# Designing a minibinder for a fungal peroxiredoxin

A phenylalanine on a target loop meets two binder helices at once in the site studied here. The target is a putative peroxiredoxin from Agaricomycetes, possibly a single domain of it, and the minibinder has 83 residues. Every structure, and every verdict on whether binding rises, falls or holds, is computed rather than measured.

Target sequence: MAPTIKVGDIIPEATFSYIPYSPELESGLVCGTPIKLDIHKDWKGKKVVLFAVPGAFTPTCHVNHLPPYLEKYSEFKAKGVDIIAVIAGNDPFVMSGWGRFSGLKDKILTLSDTDAEWSKKHGLGNASAEQRTGRYAMILDDLKVQYIDIETARGVAVSGADAVLNKL

Starting binder: QLDRDEVRRLDQRRLERAFRFAYSKLRRAANGDPNAEQNLRFLYRILDNMLQYDDDDDEDDFEAQLEIMKEIARQLLRALRRR

The two are predicted to dock like this:
């Protein structure tokens, strides 16, 4: 299914789950409690960078896709970005653990699009794995899509930190 | 084609062996601590995620996946031992 969201659209409604960051999570011995994030409510009036990876802890996602967003966090903030969020089809406990191992703290939200339900509904799923998202990124300004692109080949070319910074 | 399937099966066996090794070390280090159950659940979910990783793009990614799992296990072991 081809992507149905395009620049100029209001992002479709979504409810993701996540575990809010707290310092206790750093021990690796404390399990937080998932809550819901309603993007139309929580991201209204915000400039948001959203990117998606096929799976937490997988090589390209863990080594090549996520780290540049953290490394360039201050550049995103300097461009007025209020929120950076990464989503994947993993459950919110895996996503929370991935955030901890990646050193994200409260800088980048790790959201679960559990089983890639929302991504698949909008043509942003992974063609070779039914429970995984594709690799994509969006820029939202008060819920309005300013940029969206999805990787069609191996690697991180249009959805990485540099590509998104260049569109801000 | 047949070579790809055989390599994939071998990689899956290697990943499962590495998982069992990491799991046994974490179980011993947890020393019956119920809070360490989260670490064991993370390893199960990570293994399941890696076995579902069907990216035909790069067989070299398996070696990276294996190293990521070992690194996670090592960090969890260090956290448990610092208690």
């Amino acid at each position: 299914m081809a992507p149905t969201i395009k620049v100029g659209d209001i992002i479709p409604e979504a409810t993701f789950s996540y575990i809010p960051y707290s310092p206790e999570l750093e021990s690796g011995l404390v399990c937080g409690t998932p809550i819901k994030l309603d993007i139309h409510k929580d991201w209204k009036g915000k400039k948001v960078v959203l990117f998606a990876v096929p799976g937490a802890f997988t090589p390209t996602c863990h080594v090549n896709h996520l780290p540049p967003y953290l490394e360039k966090y201050s550049e995103f903030k300097a461009k007025g970005v209020d929120i950076i969020a990464v989503i994947a089809g993993n459950d919110p406990f895996v996503m929370s653990g991935w955030g901890r191992f990646s050193g994200l703290k409260d800088k980048i939200l790790t959201l679960s699009d559990t089983d890639a339900e929302w991504s698949k509904k909008h043509g942003l799923g992974n063609a070779s794995a039914e429970q995984r998202t594709g690799r994509y990124a969006m820029i939202l300004d008060d819920l309005k899509v300013q940029y969206i692109d999805i990787e069609t080949a191996r690697g991180v070319a249009v959805s990485g930190a540099d590509a998104v910074l260049n569109k801000l | 084609q047949l070579d790809r399937d055989e390599v994939r099966r071998l990689d899956q066996r290697r990943l499962e062996r590495a998982f069992r090794f990491a799991y046994s070390k974490l179980r011993r280090a947890a020393n019956g601590d119920p809070n360490a159950e989260q670490n064991l659940r993370f390893l199960y979910r990570i293994l399941d995620n890696m076995l579902q990783y069907d990216d035909d793009d790069d067989e070299d990614d398996f070696e990276a996946q294996l190293e990521i799992m070992k690194e996670i296990a090592r960090q969890l072991l260090r956290a448990l031992r610092r208690r």

That phenylalanine is target Phe57. Binder helix 2 also meets target Asn90 and Asp91, helix 3 runs past target Pro59 and Phe101, and the loop between them reaches target Arg132. Below, swapped residues always belong to the binder and their partners to the target. Each mutant is built on, and compared with, the current lead, initially the starting binder.

## Mutant 1

Problem: Alanine goes in place of Asp54, isoleucine in place of Ala64 and valine in place of Ile72. Asp54 only grazes the target, Ala64 rests on Pro59, and Ile72 on Phe57 and Phe101. Help, hindrance or neither?

Solution: A predicted help, and this becomes the current lead. Ile64 and Val72 keep the same partners, while binder Gln52 and Asp56 gain polar bonds to target Arg132. Resizing the greasy side chains may seat the binder better, though no swap can claim sole credit.

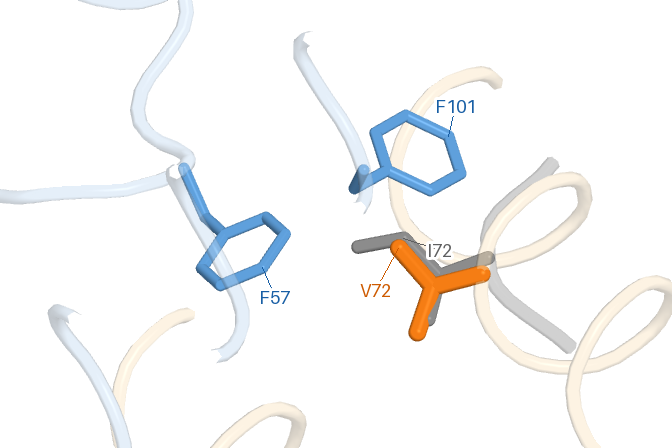
Valine in place of Ile72 beside target Phe57 and Phe101, with the old side chain gray, the new orange and the target blue. Each close-up shows one of several predicted models, with close polar atoms joined by dashes; the description keeps to bonds found in a majority of the models.

## Mutant 2

Problem: Consider valine in place of Gln38, glutamine in place of Tyr53 and phenylalanine in place of Glu59. Gln38 touches Cys31, loop residue Tyr53 lies against Pro54, Gly55, Thr58 and Arg132, and Glu59 bonds to Thr58, Thr60 and Arg135. Would this mature affinity?

Solution: No, predicted affinity stays about flat, and the current lead stands. Gln53 retains Thr58 and Arg132, while Phe59 only packs on Pro59. New packing between binder Phe42 and target Phe93 may offset the lost polar bonds.

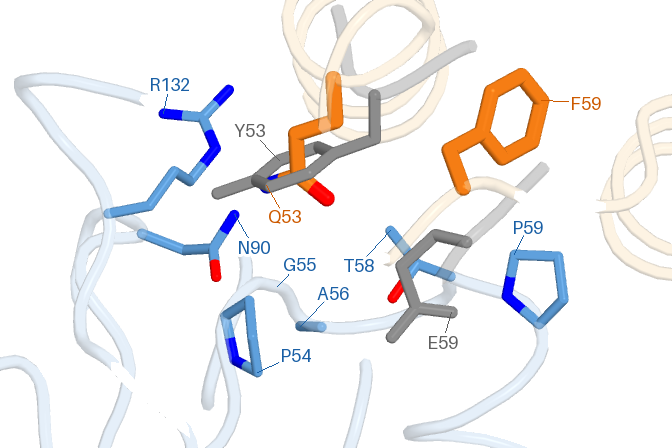
Glutamine in place of Tyr53 and phenylalanine in place of Glu59, near target Thr58, Pro59 and Arg132.

## Mutant 3

Problem: Take serine in place of Asp3, proline in place of Asn39 and phenylalanine in place of Tyr53. Asp3 has no lasting partner, while Asn39 and Tyr53 hydrogen-bond to the backbones of Gly28 and Pro54, respectively. Does the grip weaken or strengthen?

Solution: It strengthens in the model, giving a new current lead. Pro39 sits on Leu29. Phe53 packs against Pro54, Gly55, Asn90 and Arg132, and its backbone bonds to Arg132. Shedding the hydroxyl may let the ring settle better. Binder Arg45 loses its salt bridge to Asp91.

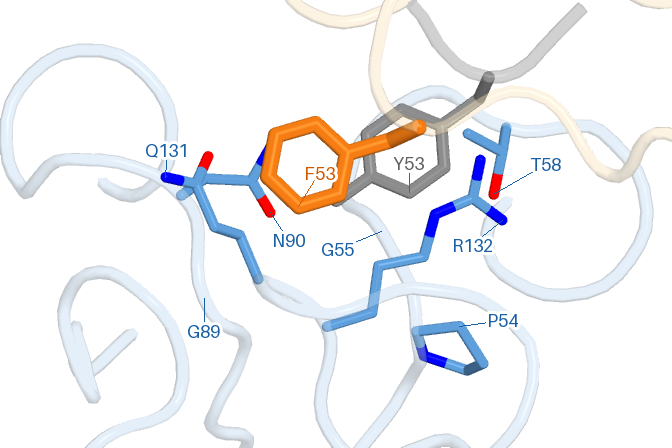
Phenylalanine in place of Tyr53 among target Pro54, Gly55, Asn90 and Arg132.

## Mutant 4

Problem: Helix 3 receives valine in place of Ile68, aspartate in place of Glu71 and serine in place of Arg82. Only Ile68 has steady partners, Phe57 and His62. Which way does binding move?

Solution: Predicted binding weakens, so the swaps are dropped. Val68 keeps both partners and Asp71 brushes Phe101. The shorter valine may fill its space less well, but the contacts offer little explanation.

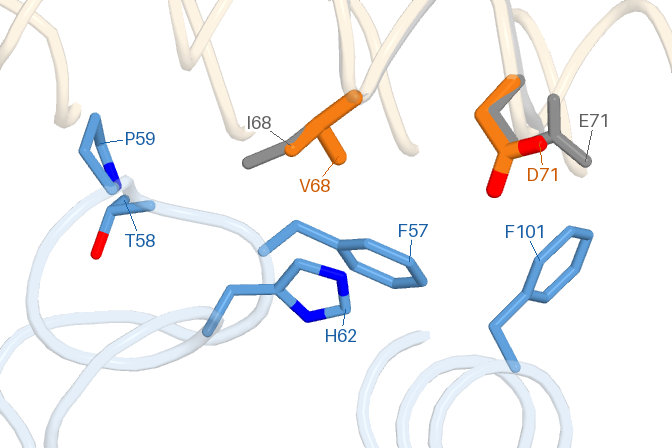
Valine in place of Ile68 and aspartate in place of Glu71, near target Phe57, His62 and Phe101.

## Mutant 5

Problem: Now come arginine in place of Phe53, aspartate in place of Gln65 and glutamine in place of Ile68. Phe53 lies against Arg132, Gln65 bonds to the Phe57 backbone, and Ile68 packs on Phe57 and His62. Does this weaken binding?

Solution: Yes, severely by prediction, and the mutant is discarded. The model finds no reliable placement, so new contacts are unknown. Plausibly, arginine repels target Arg132 and glutamine suits Phe57 poorly.

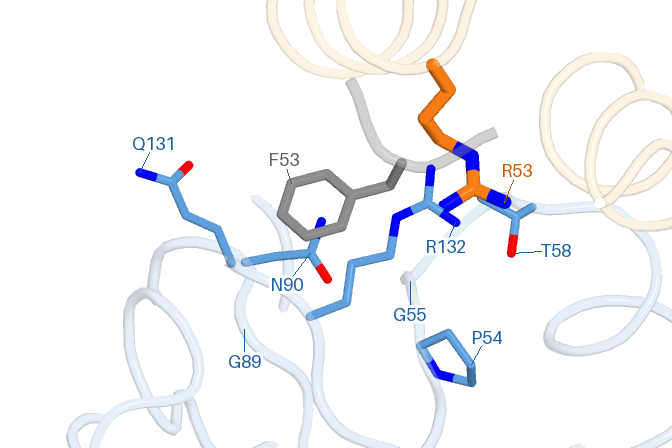
Arginine in place of Phe53, laid onto the earlier pose near target Pro54, Asn90 and Arg132.

## Mutant 6

Problem: Try tyrosine in place of Arg45, leucine in place of Asn49 and alanine in place of Val72. Arg45 covers Phe93 and Val94, Asn49 hydrogen-bonds to Asn90, and Val72 touches Phe57 and Phe101. Could this cost some grip?

Solution: Yes, the modelled grip loosens greatly, and nothing is kept. Tyr45 leaves Phe93, Leu49 trades the Asn90 bond for packing on Phe57, and Ala72 no longer reaches Phe57. Any of these losses could contribute.

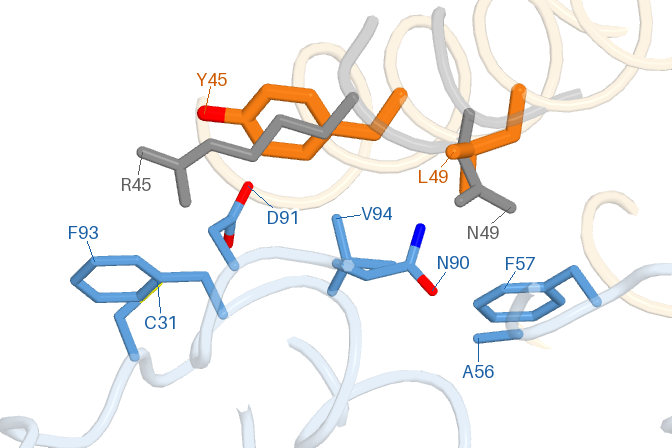
Leucine in place of Asn49 and tyrosine in place of Arg45, near target Phe57, Asn90, Phe93 and Val94.

## Mutant 7

Problem: This mutant has tyrosine in place of Arg45, aspartate in place of Ala54 and methionine in place of Gln75. Arg45 lies on Phe93 and Val94, Ala54 skims Arg132, and Gln75 touches Phe101. What is your verdict?

Solution: A large predicted hindrance, so the current lead stays. Asp54 and Met75 behave like their predecessors, but Tyr45 scarcely reaches Val94, and binder Phe53 loses its bond to Arg132. Tyrosine, shared with mutant 6, may be too rigid to follow arginine's path.

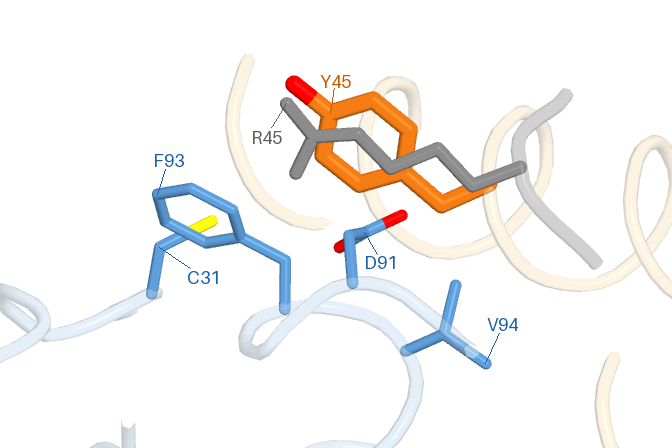
Tyrosine in place of Arg45 near target Asp91, Phe93 and Val94.

## Mutant 8

Problem: The swaps are tyrosine in place of Phe42, isoleucine in place of Arg45 and glutamate in place of Asp55. Phe42 packs on Phe57 and Gly97, Arg45 on Phe93 and Val94, and Asp55 grazes Arg132. Is this affinity maturation?

Solution: No, computed affinity erodes, and the swaps are rejected. Tyr42 bonds to the Gly97 backbone but leaves Phe57, Ile45 hardly meets Val94, and Glu55 finds no steady partner. The new bond apparently cannot repay the lost packing.

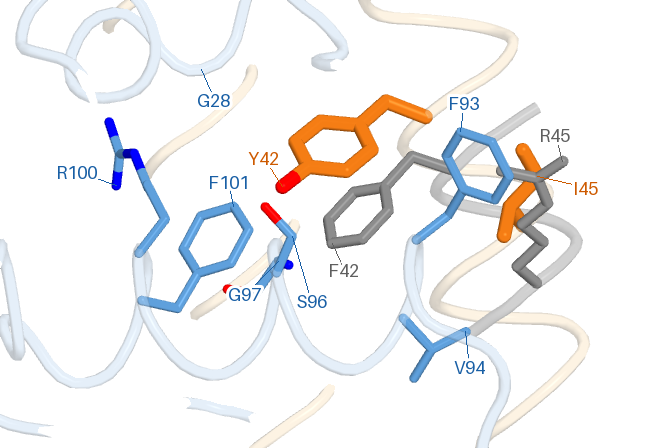
Tyrosine in place of Phe42 and isoleucine in place of Arg45, near target Phe93, Val94 and Gly97.

## Mutant 9

Problem: Helix 3 takes glutamate in place of Asp57, glutamate in place of Asp61 and asparagine in place of Gln75. Asp57 bonds through its backbone to Arg154, Asp61 rests on Pro59, and Gln75 on Phe101. Is the grip weaker or stronger?

Solution: Stronger, the model predicts, and this becomes the current lead. Both glutamates hydrogen-bond to target Thr60, probably thanks to their extra length. Asn75 keeps Phe101 and adds a hydrogen bond to Arg100.

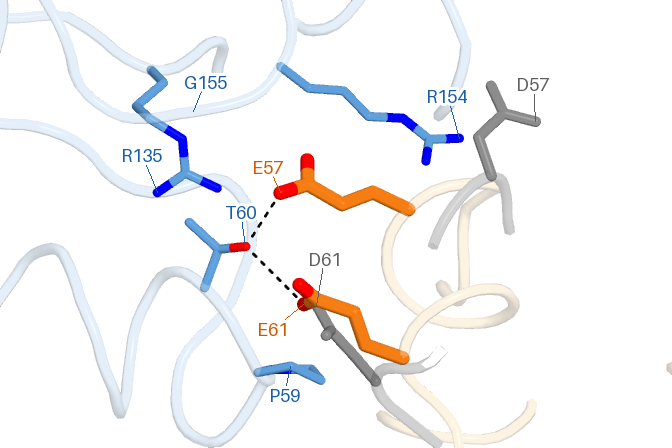
Glutamates in place of Asp57 and Asp61, near target Pro59, Thr60 and Arg154.

## Mutant 10

Problem: Consider glutamate in place of Phe42, tryptophan in place of Arg45 and threonine in place of Phe53. In the current lead, Phe42 touches Phe57, Gly97 and Phe101, Arg45 again pairs with Asp91, and Phe53 lies on Gln131 and Arg132. Does binding weaken or strengthen?

Solution: It weakens sharply in the prediction, and the mutant is set aside. The binder shifts. Glu42 forms a salt bridge with Arg100, Trp45 holds only Val94, and Thr53 just brushes Arg132. The new charge pair seems a poor exchange for both phenyl rings and the Asp91 bridge.

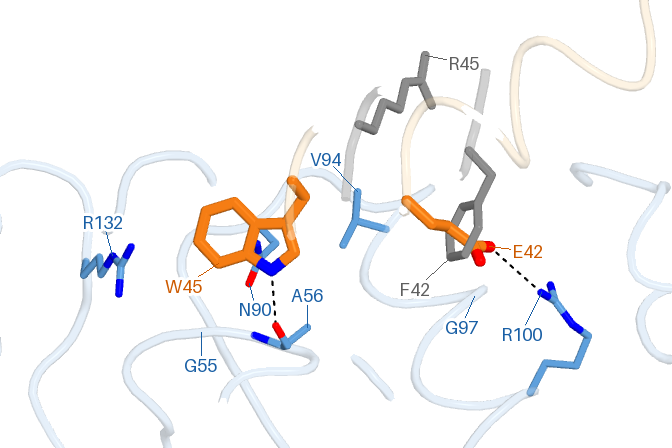
Glutamate in place of Phe42 and tryptophan in place of Arg45, near target Val94, Gly97 and Arg100.

## Mutant 11

Problem: Take leucine in place of Arg45, leucine in place of Glu61 and isoleucine in place of Val72. Arg45 pairs with Asp91, Glu61 bonds to Thr60, and Val72 contacts Phe57 and Phe101. Does this weaken binding?

Solution: Yes, predicted binding falls steeply, and the current lead holds. Ile72 keeps its partners, but the leucines merely pack, on Val94 and Pro59, and the binder shifts. Their inability to form polar bonds may be the cost.

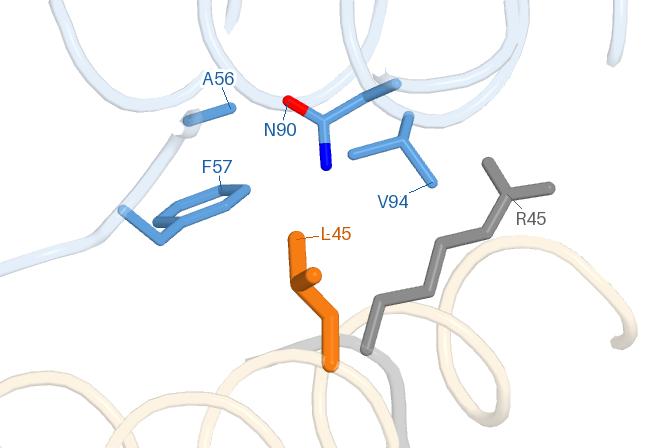
Leucine in place of Arg45 near target Phe57, Asn90 and Val94, with the old binder laid onto the new pose.

## Mutant 12

Problem: Next come asparagine in place of Phe53, glutamine in place of Glu57 and tyrosine in place of Ile64. Phe53 covers Gln131 and Arg132, Glu57 meets Thr60 and Arg154, and Ile64 sits on Pro59. Could the binder lose grip?

Solution: Yes, a great deal in the model, so nothing carries forward. Asn53 bonds to Arg132 but leaves Gln131, Tyr64 stays on Pro59, and Gln57 loses both partners. A negative charge may be what holds this side chain near Arg154.

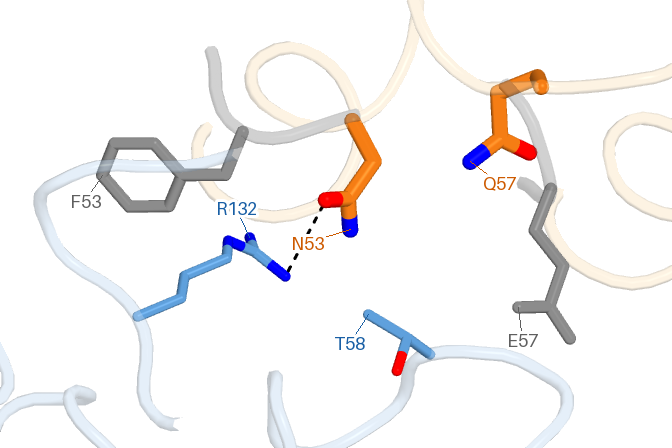
Asparagine in place of Phe53 and glutamine in place of Glu57, near target Thr58 and Arg132, with the old binder laid onto the new pose.

## Mutant 13

Problem: Try leucine in place of Phe42, leucine in place of Phe53 and arginine in place of Asp60. Phe42 meets Phe57, Gly97 and Phe101, Phe53 meets Gln131 and Arg132, and Asp60 pairs with Arg154. Help, hindrance or neither?

Solution: A predicted hindrance, and the swaps are dropped. Leu42 only skims Phe93, Leu53 packs on Thr58 and Arg132, and Arg60 has no steady partner. Leucine probably lacks a ring's breadth, while arginine would repel Arg154.

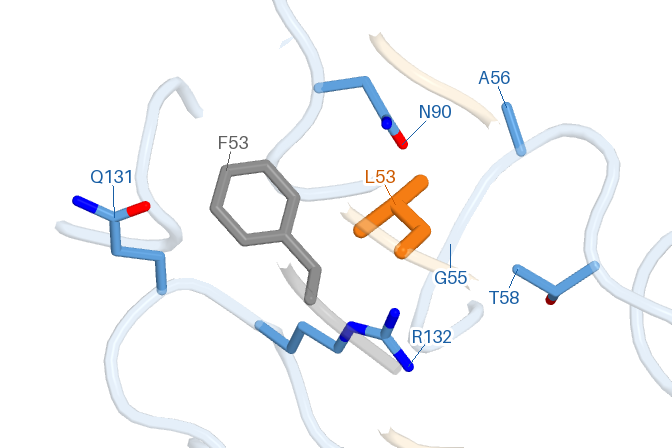
Leucine in place of Phe53 near target Thr58, Gln131 and Arg132.

## Mutant 14

Problem: Here we have methionine in place of Arg45, tryptophan in place of Asp55 and tyrosine in place of Ala79. Arg45 and Asp55 form salt bridges with Asp91 and Arg132, respectively, while Ala79 grazes Ser27, Gly28 and Leu29. Would this mature affinity?

Solution: No, expected affinity erodes badly, and the current lead remains. Tyr79 bonds to the Glu26 backbone, but Met45 keeps only Phe93 and Trp55 finds no lasting contact. Losing the salt bridges likely outweighs the gain.

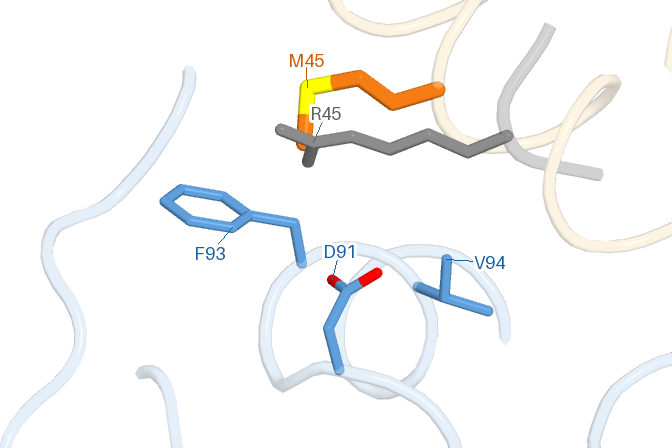
Methionine in place of Arg45 near target Asp91, Phe93 and Val94.

## Mutant 15

Problem: Consider tyrosine in place of Phe42, alanine in place of Glu61 and threonine in place of Ile68. Phe42 and Ile68 both pack on Phe57, and Glu61 bonds to Thr60. Does the grip weaken or strengthen?

Solution: The modelled grip weakens, and the mutant is not kept. The binder shifts, Tyr42 again bonds to the Gly97 backbone, and Ala61 cannot bond to Thr60. Both Tyr42 and Thr68 leave Phe57, suggesting that polar groups suit its surroundings poorly.

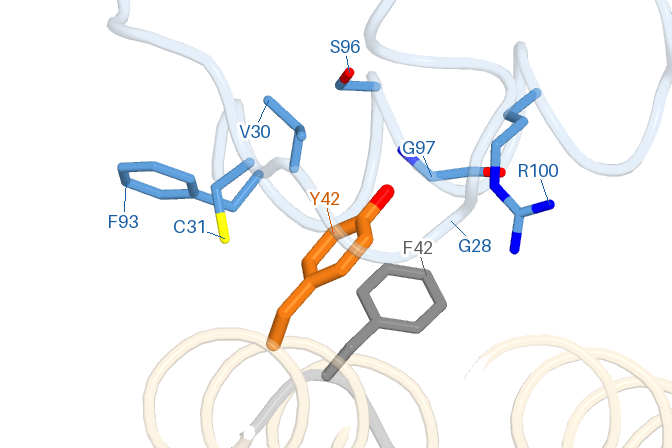
Tyrosine in place of Phe42 near target Cys31, Phe93 and Gly97.

## What this target wants

The best design is mutant 9, which carries the swaps of mutants 1 and 3 and is predicted to bind far better than the start.

Final binder: QLSRDEVRRLDQRRLERAFRFAYSKLRRAANGDPNAEQPLRFLYRILDNMLQFADDEDEDEFEIQLEIMKEVARNLLRALRRR

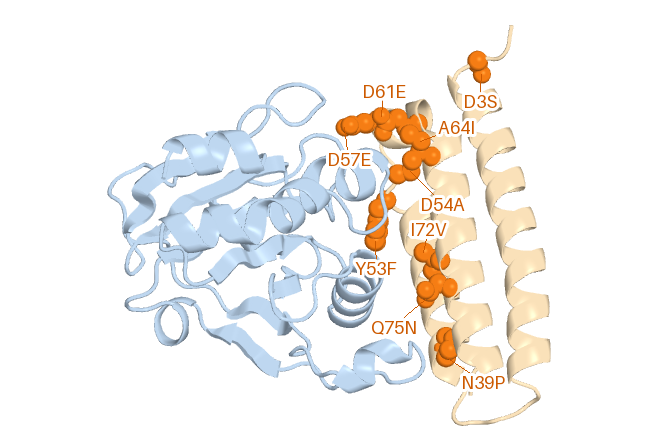
The final complex, with the target pale blue, the binder pale orange and side chains that differ from the start as orange spheres.

Because swaps came in groups, advice on single positions is inference. The predictions favor a nonpolar center, with binder Phe42, Ile46, Ile68 and Val72 around target Phe57, and binder Ile64 on target Pro59. They favor phenylalanine at binder position 53 against target Arg132, although a mutant with glutamine there matched its tyrosine parent.

Around that center, they favor acidic binder residues at 55, 57, 58, 60 and 61, facing target Thr60, Arg132 and Arg154. Binder Asn49, Gln65 and Asn75 supply hydrogen bonds to target Asn90, the Phe57 backbone and Arg100. Binder Arg45 can both lie across target Phe93 and Val94 and pair with Asp91, and every mutant replacing it fares worse.

The predictions argue against replacing binder Arg45 or Phe42, shrinking Ile68 or making it polar, giving up the ring of Phe53, and removing the final design's negative charges beside the target's arginines.